# Side-chain recognition between a nanobody and a bacterial TIR domain

A protein surface that mixes exposed hydrocarbon with charged groups poses a double problem. A binder must fit the nonpolar side chains closely enough to displace water, while leaving each nearby charge either solvated or paired. The site considered here, on a TIR domain-containing protein from Desulfosporosinus, is such a surface. It is largely helical, with aromatic and aliphatic residues lying among lysine and arginine side chains.

The target sequence, which may be one domain of the full protein: MKKIFISHSSEDKEMCDAFVDVLEQLGIPEADILYTSSARHGVPGDEDIFEYLNKHIKQRLNVFYMLSNNYFKNIHCINEMRAAWRAQNEYSIYILPNLNYAMKGLNSKKGYNLTSAMELTNLKDRITKMYNTSIPENKWEEVKNKFLEVVLR

The starting binder, a nanobody (VHH): EVQLVESGGRLVRTGGSLRLSCAASGFTSLILSTGWFRQAPGKEREVVAAIFLVDGSTWHADFVKGRFTISRDNAKNTVYLQMNSLKPEDTAVYYCAAFGFTEDGDLTDYWGQGTQVTVSS

In silico complex, binder last:
């Protein structure tokens, strides 16, 4: 199964920690989630890191972009996004509550609004299908509600 | 859809100065970074400088550091490359490029047609 790279701003750590916990509760092993974003400097040379990682792991990483105003204010995040895009990594977009809606091009075409209980359940269904895992419905409700407490506070 | 139009390339003497302009236009799209690339005959295209939407911060390649300066005029939606102390090895076609999202939310880059800079001995 494809390993997941969590592209995020460190300023969103609390919400991103909670999101990674959701992924683990959905059955994705911790070893398959690359959550430590290195402080890559904002230079195009960082593009080679995803080519290296993709070859080393013998697969293209599945990049999860944790999008927020903090993300887009961070030069390293944007350069990381371009590097993964140039390396032709698959990606998904996850919208955090602190994203300004002036970003109209980021509607839900390739992603999920993480403040929506319905979209979280759609994400659960996609992730469990993609990674061939399962979660009991009562457990999912618990996981979902715990996550929403973090992002809606 | 974003369109990029470069201007300002011309013949200059070694030690001279030149300013390139990149005017952006088109549909409402989120441009995350804009930069300058160059390609000399028989060489691969290389990044020269970039400026980022988030805070206006800039980056310059080591081979142009101290000589070239990227800047932006938000009111004109235009990015500039000020080129000083020009050398014959700076001779190339200079391209403006932008990275961002399409209206449909997909990642992509956009490229201008290029402007020729020739530095004579």
């Amino acid at each position: 199964m494809k390993k997941i790279f969590i592209s995020h701003s460190s300023e969103d750590k609390e919400m991103c920690d909670a999101f990674v916990d959701v992924l683990e509760q959905l059955g994705i092993p911790e070893a398959d989630i690359l959550y430590t974003s290195s402080a890559r400097h904002g230079v195009p040379g960082d593009e080679d890191i995803f080519e290296y990682l993709n070859k080393h792991i013998k697969q293209r990483l599945n990049v999860f972009y944790m999008l927020s105003n903090n993300y887009f204010k961070n030069i390293h995040c944007i350069n990381e996004m371009r590097a993964a895009w140039r390396a032709q990594n698959e990606y998904s977009i996850y919208i955090l509550p602190n994203l300004n809606y002036a970003m109209k091009g980021l509607n839900s075409k390739k992603g999920y609004n993480l403040t929506s209980a319905m979209e979280l359940t759609n994400l659960k269904d996609r992730i469990t299908k993609m990674y061939n895992t399962s979660i009991p419905e009562n457990k999912w409700e618990e996981v979902k509600n715990k996550f929403l407490e973090v992002v809606l506070r | 859809e974003v369109q990029l139009v470069e201007s300002g390339g011309r013949l200059v003497r070694t030690g001279g100065s030149l300013r390139l302009s990149c005017a952006a236009s088109g549909f409402t799209s989120l441009i995350l970074s804009t930069g300058w690339f160059r390609q000399a005959p028989g060489k691969e295209r290389e990044v020269v400088a970039a400026i980022f939407l988030v805070d206006g911060s800039t980056w310059h390649a080591d081979f142009v550091k101290g000589r070239f300066t990227i800047s932006r005029d938000n009111a004109k939606n235009t990015v500039y490359l000020q080129m000083n102390s020009l050398k014959p090895e700076d001779t190339a076609v200079y391209y403006c490029a932008a990275f961002g999202f399409t209206e449909d939310g997909d990642l992509t880059d956009y490229w201008g047609q290029g402007t020729q800079v020739t530095v004579s001995s």

Residues are numbered sequentially along each chain, without an antibody numbering scheme. All structures and all gains or losses in binding described here are computed, and none has been checked by experiment. Each variant makes one swap in the parent sequence, meaning the best design up to that point, and is compared with it.

## D106Y

Binder D106, in CDR3, forms a salt bridge with K110 on a target loop. With tyrosine in its place, the variant comes out far behind in the prediction.

The model yields no reliable arrangement of the complex, so the tyrosine's contacts cannot be described. A neutral phenol cannot replace a carboxylate as the counterion to lysine, and the lost pairing is a plausible cause, though added bulk may contribute. D106 stays.

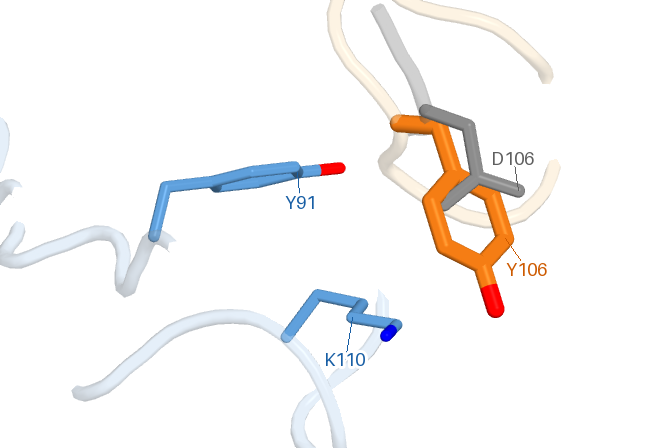
The D106Y swap beside target Y91 and K110, with the old side chain in gray, the new one in orange and target residues in blue. Each close-up shows one of several predicted models, with close polar atoms joined by dashes; the text counts only contacts that most of the models share.

## F52T

In CDR2, binder F52 rests against I75, I78 and N79 on a target helix. The swap to threonine is strongly favored by the calculation.

T52 keeps only the contact with target I75, so a larger contact surface at this position does not account for the gain. One inference is that the phenyl ring is too bulky here, and that a compact side chain lets the surrounding loop settle against the helix. F52T becomes part of the parent sequence.

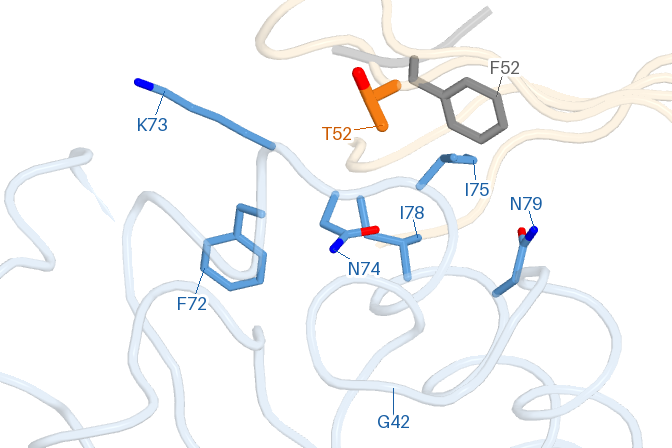
The F52T swap, with target residues including I75, I78 and N79.

## F99L

Binder F99, in CDR3, lies against the helical target residues I78, M81, R82 and W85. Changing it to leucine is predicted to be very harmful.

No dependable binding geometry emerges for this variant. Leucine is hydrophobic too, but it lacks the reach and flat face of phenylalanine, which are probably needed to span these successive turns of helix. The parent sequence keeps F99.

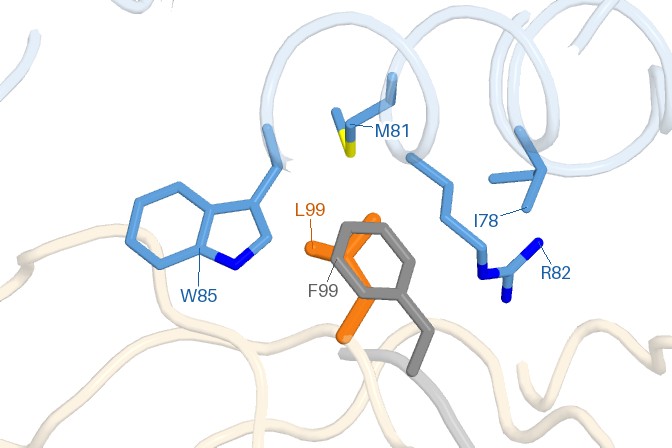
The F99L swap among target I78, M81, R82 and W85.

## A50V

The methyl group of binder A50, in CDR2, only grazes target I75 and N79. A valine here makes the variant far inferior by the score.

V50 makes only marginal contact with target I75 and I78, and the nanobody shifts on the site. Binder T52 moves from target I75 to K73, while binder V54 leaves target F72 and meets N69. Binder L32 loses target I78, and binder F101 gains target L67. Valine's branching close to the backbone may disturb the fit without reaching far enough to add useful packing. The swap is dropped.

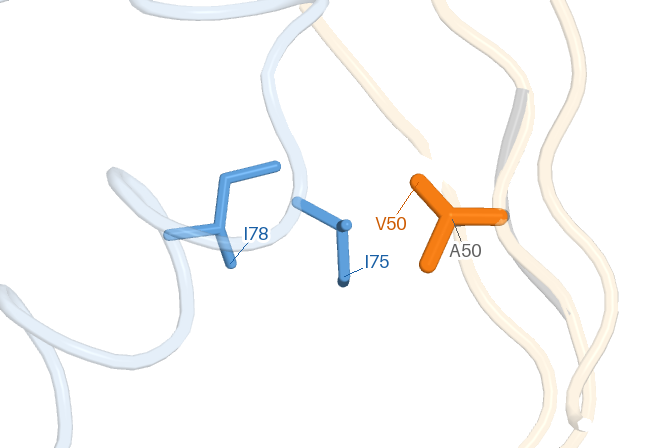
The A50V swap near target I75 and I78, with the old binder laid onto the new pose.

## A50W

The same binder alanine, with its faint contact to target I75 and N79, is now replaced by tryptophan. This variant comes out ahead in the prediction.

W50 lies against target I75 and R82, although a salt bridge between binder D109 and target R86 disappears. An indole offers a broad face suited to both an aliphatic side chain and an arginine. Taken with the valine result, this suggests that added volume pays at position 50 when its shape carries it out to the target. A50W is carried forward alongside F52T.

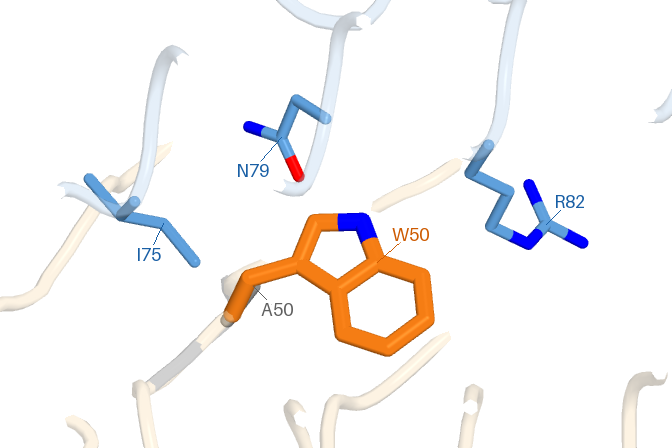
The A50W swap near target I75, N79 and R82, with the old binder superimposed on the new pose.

## F99L again

With W50 present, binder F99 still contacts target I78, M81, R82 and W85, and leucine is tried in this setting. The calculation strongly disfavors the swap.

Once more the complex cannot be placed with confidence. The packing added by W50 apparently does not make up for the aromatic ring at position 99, and F99 remains.

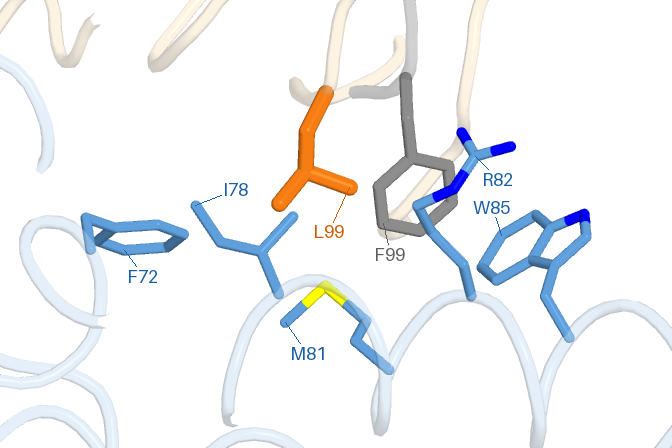
The F99L swap with target F72, I78, M81, R82 and W85.

## T108Y

Binder T108, in CDR3, sits at the fringe of target W85. The tyrosine variant comes out well behind the parent sequence in the prediction.

Y108 engages W85 no more than threonine does, and elsewhere binder F101 loses its contact with target M81. The large ring may disturb the CDR3 loop while adding no packing of its own, although these small changes only partly explain so large a penalty. T108 is retained.

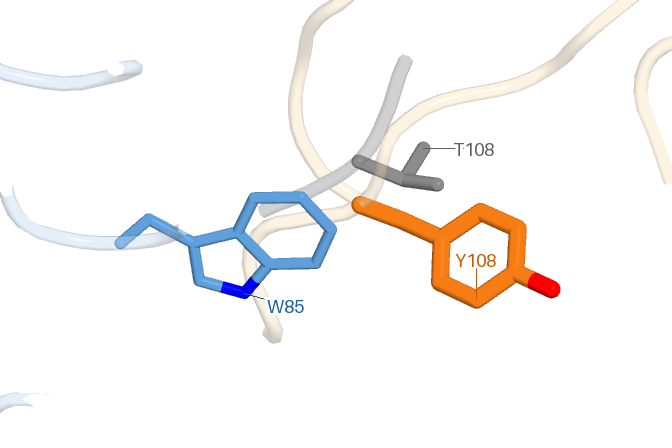
The T108Y swap next to target W85.

## L107F

Binder L107, also in CDR3, nestles against target M81, W85 and Y91, and its backbone forms a hydrogen bond with W85. Phenylalanine at this position is predicted to be harmful.

F107 keeps those packing partners and adds target Y65, but the hydrogen bond is gone. Binder F101 trades target M81 and I93 for M103. Binder S57 gains a hydrogen bond to the backbone of target K73, and binder D109 pairs with target R86. The larger ring seems to displace F101, at a cost that the new contacts do not repay. The parent sequence keeps its leucine.

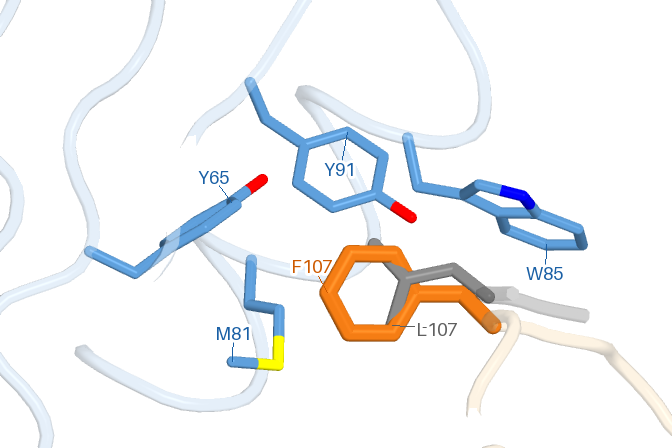
The L107F swap among target Y65, M81, W85 and Y91.

## W59F

In CDR2, binder W59 spans P44 on a target loop and I75 on a target helix. Swapping it for phenylalanine gives a variant that is inferior by the score.

F59 holds on to P44 but no longer reaches I75, while binder F101 picks up target M103. The smaller ring is probably too short to bridge loop and helix as the indole does. W59 stays.

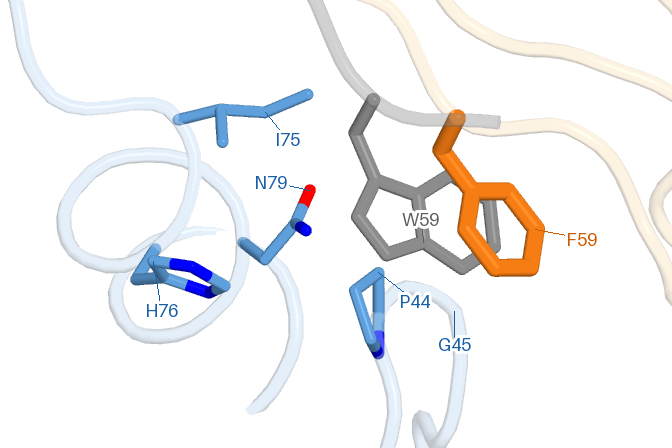
The W59F swap with target P44, G45, I75, H76 and N79.

## E103R

Binder E103 lies in CDR3 and has no persistent contact with the target. Reversing its charge with arginine is heavily disfavored by the calculation.

R103 finds no steady partner either, so direct contacts do not explain the result. Longer-range repulsion from the site's basic residues is one possibility, and a change in loop conformation is another. The glutamate is kept.

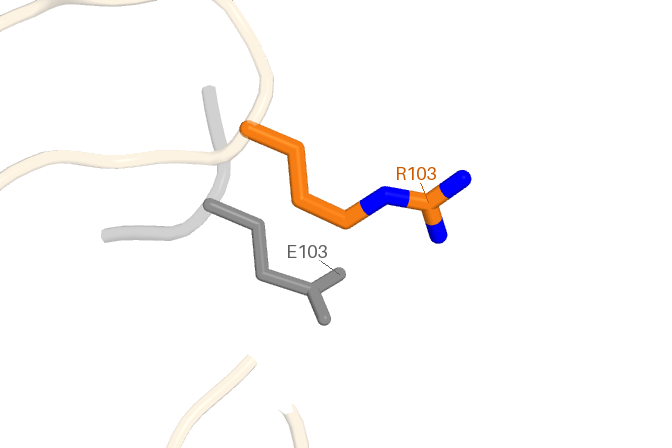
The E103R swap, with no target residue close enough to be drawn.

## L107P

Proline is next tried in place of binder L107, which touches target M81, W85 and Y91 and hydrogen-bonds to W85 through its backbone. In the prediction, this variant comes out behind.

P107 preserves the hydrogen bond and the contacts with W85 and Y91, but loses M81. Binder D106 gains a hydrogen bond to target Y91, and binder F101 loses target I93. Both proline and phenylalanine thus cost F101 its contact with I93, suggesting that leucine has the size and shape to fill its own niche while supporting that nearby ring. L107 remains.

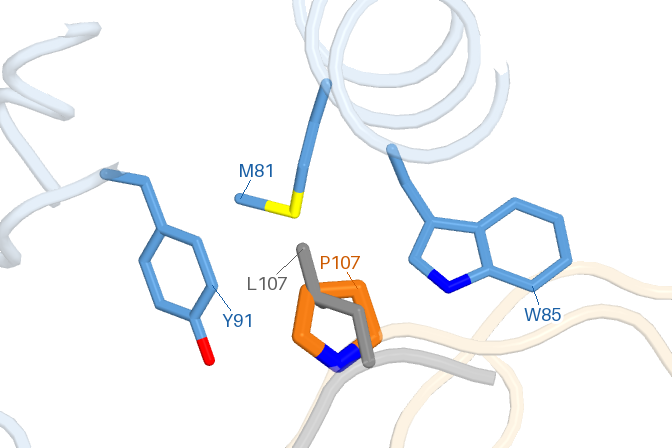
The L107P swap beside target M81, W85 and Y91.

## T108E

Binder T108, in glancing contact with target W85, is changed to glutamate. The swap is predicted to be harmless, leaving the variant about level with the parent sequence.

E108 also only brushes W85. Binder S57 gains a hydrogen bond to the backbone of target K73 and binder D109 a salt bridge with target R86, while the backbone of binder L107 loses its bond to W85. These changes may roughly cancel. This peripheral position appears to accommodate a flexible polar side chain more readily than tyrosine's rigid ring. With no clear gain, the swap is not carried forward.

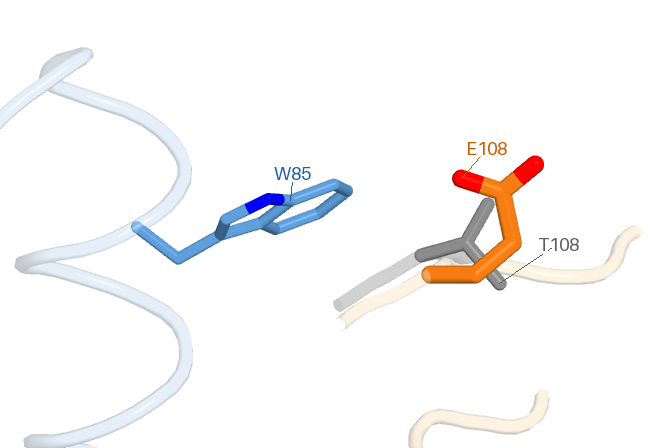
The T108E swap next to target W85.

## W59S

Serine replaces binder W59, removing the indole that lies across target P44 and I75. By the score, the variant is markedly inferior.

S59 only skims target K73 and I75, and the nanobody changes position. Binder V47 meets target I75, and binder W50 contacts target I78 and hydrogen-bonds to the backbone of target F72. Meanwhile binder L32 loses target I78, and binder T52 loses both I75 and I78. The decline from tryptophan through phenylalanine to serine suggests that a broad ring here helps set the binder's orientation. W59 is retained.

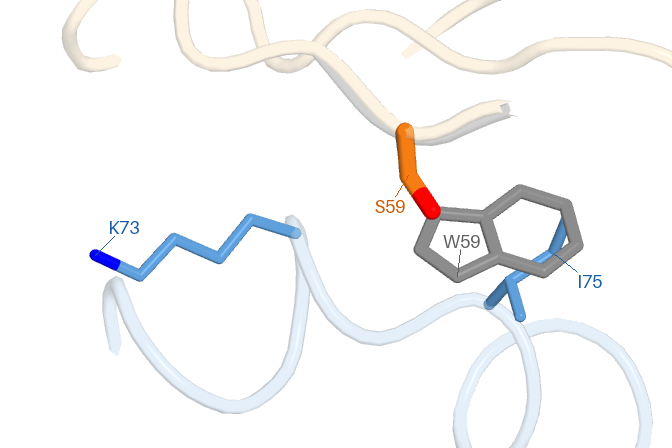
The W59S swap near target K73 and I75, with the old binder laid onto the new pose.

## F99P

Binder F99, seated against target I78, M81, R82 and W85, is swapped for proline. The prediction puts this variant far behind.

The binder shifts, with P99 touching target F72 and I78 but none of the ring's other partners. Binder L32 moves from target I78 to target L99, binder S33 meets target F72, and binder V47 meets target I75. Binder T52 loses target I75 and I78. As with leucine, loss of the aromatic face is the likely cause, perhaps compounded by proline's constraint on the backbone. F99 stays.

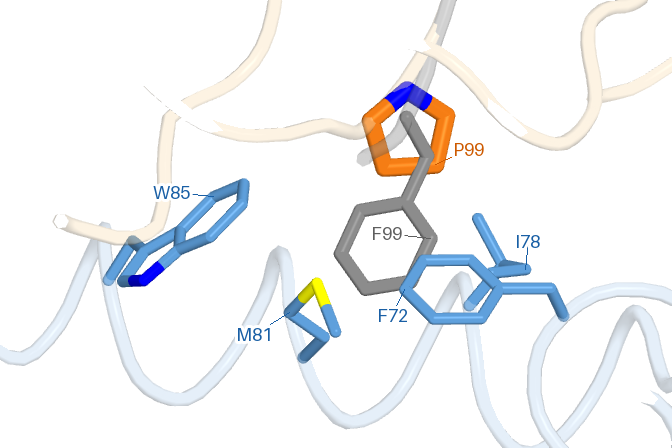
The F99P swap with target F72, I78, M81 and W85, the old binder being overlaid on the new pose.

## F101L

Binder F101, in CDR3, reaches a nonpolar cluster formed by target M81, I93 and L106. Leucine in its place is predicted to be very harmful.

L101 makes no lasting contact with the target. The effect extends to the other loops, as binder L32 and T52 lose target I78 and binder W59 loses target P44. The phenyl ring probably serves as an anchor that steadies the wider interface, and the swap is not kept.

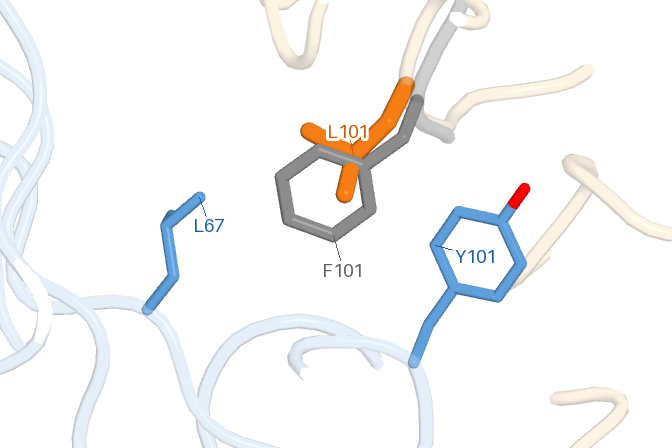
The F101L swap near target L67 and Y101, with the old binder superimposed on the new pose.

## The design with A50W and F52T

The best design of the series carries A50W and F52T, both in CDR2. It comes out far ahead of the starting nanobody in the prediction, and its interface is modelled with moderate confidence.

Its sequence: EVQLVESGGRLVRTGGSLRLSCAASGFTSLILSTGWFRQAPGKEREVVAWITLVDGSTWHADFVKGRFTISRDNAKNTVYLQMNSLKPEDTAVYYCAAFGFTEDGDLTDYWGQGTQVTVSS

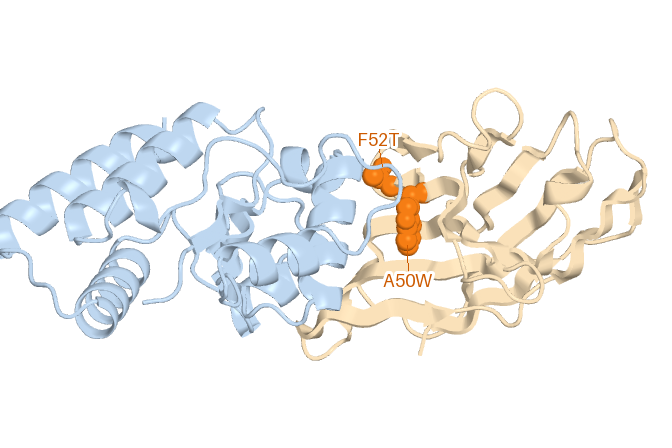
The whole final complex, with the target in pale blue, the binder in pale orange and the changed side chains, W50 and T52, as orange spheres.

## What this target asks of a binder

The predictions favor a nonpolar CDR3 core with closely specified shapes. Binder F99 covers target I78, M81, R82 and W85, binder F101 reaches target M81, I93 and L106, and binder L107 fits against target M81, W85 and Y91. Hydrophobicity alone appears insufficient, since leucine is a poor replacement for either phenylalanine, and neither phenylalanine nor proline matches leucine at 107.

Around target I75, the calculations prefer two large CDR2 side chains and a small one. Tryptophan at binder position 50 extends to target R82, tryptophan at 59 extends to target P44, and a compact threonine at 52 sits against the helix. Among the binder's polar positions, they favor keeping D106 opposite target K110 and keeping E103 despite its lack of a steady partner, while position 108 accepts threonine or glutamate.

In the binder, the predictions argue against valine at 50, a bulky ring at 52 or 108, smaller side chains at 59, 99 or 101, tyrosine in place of the aspartate at 106, and arginine at 103.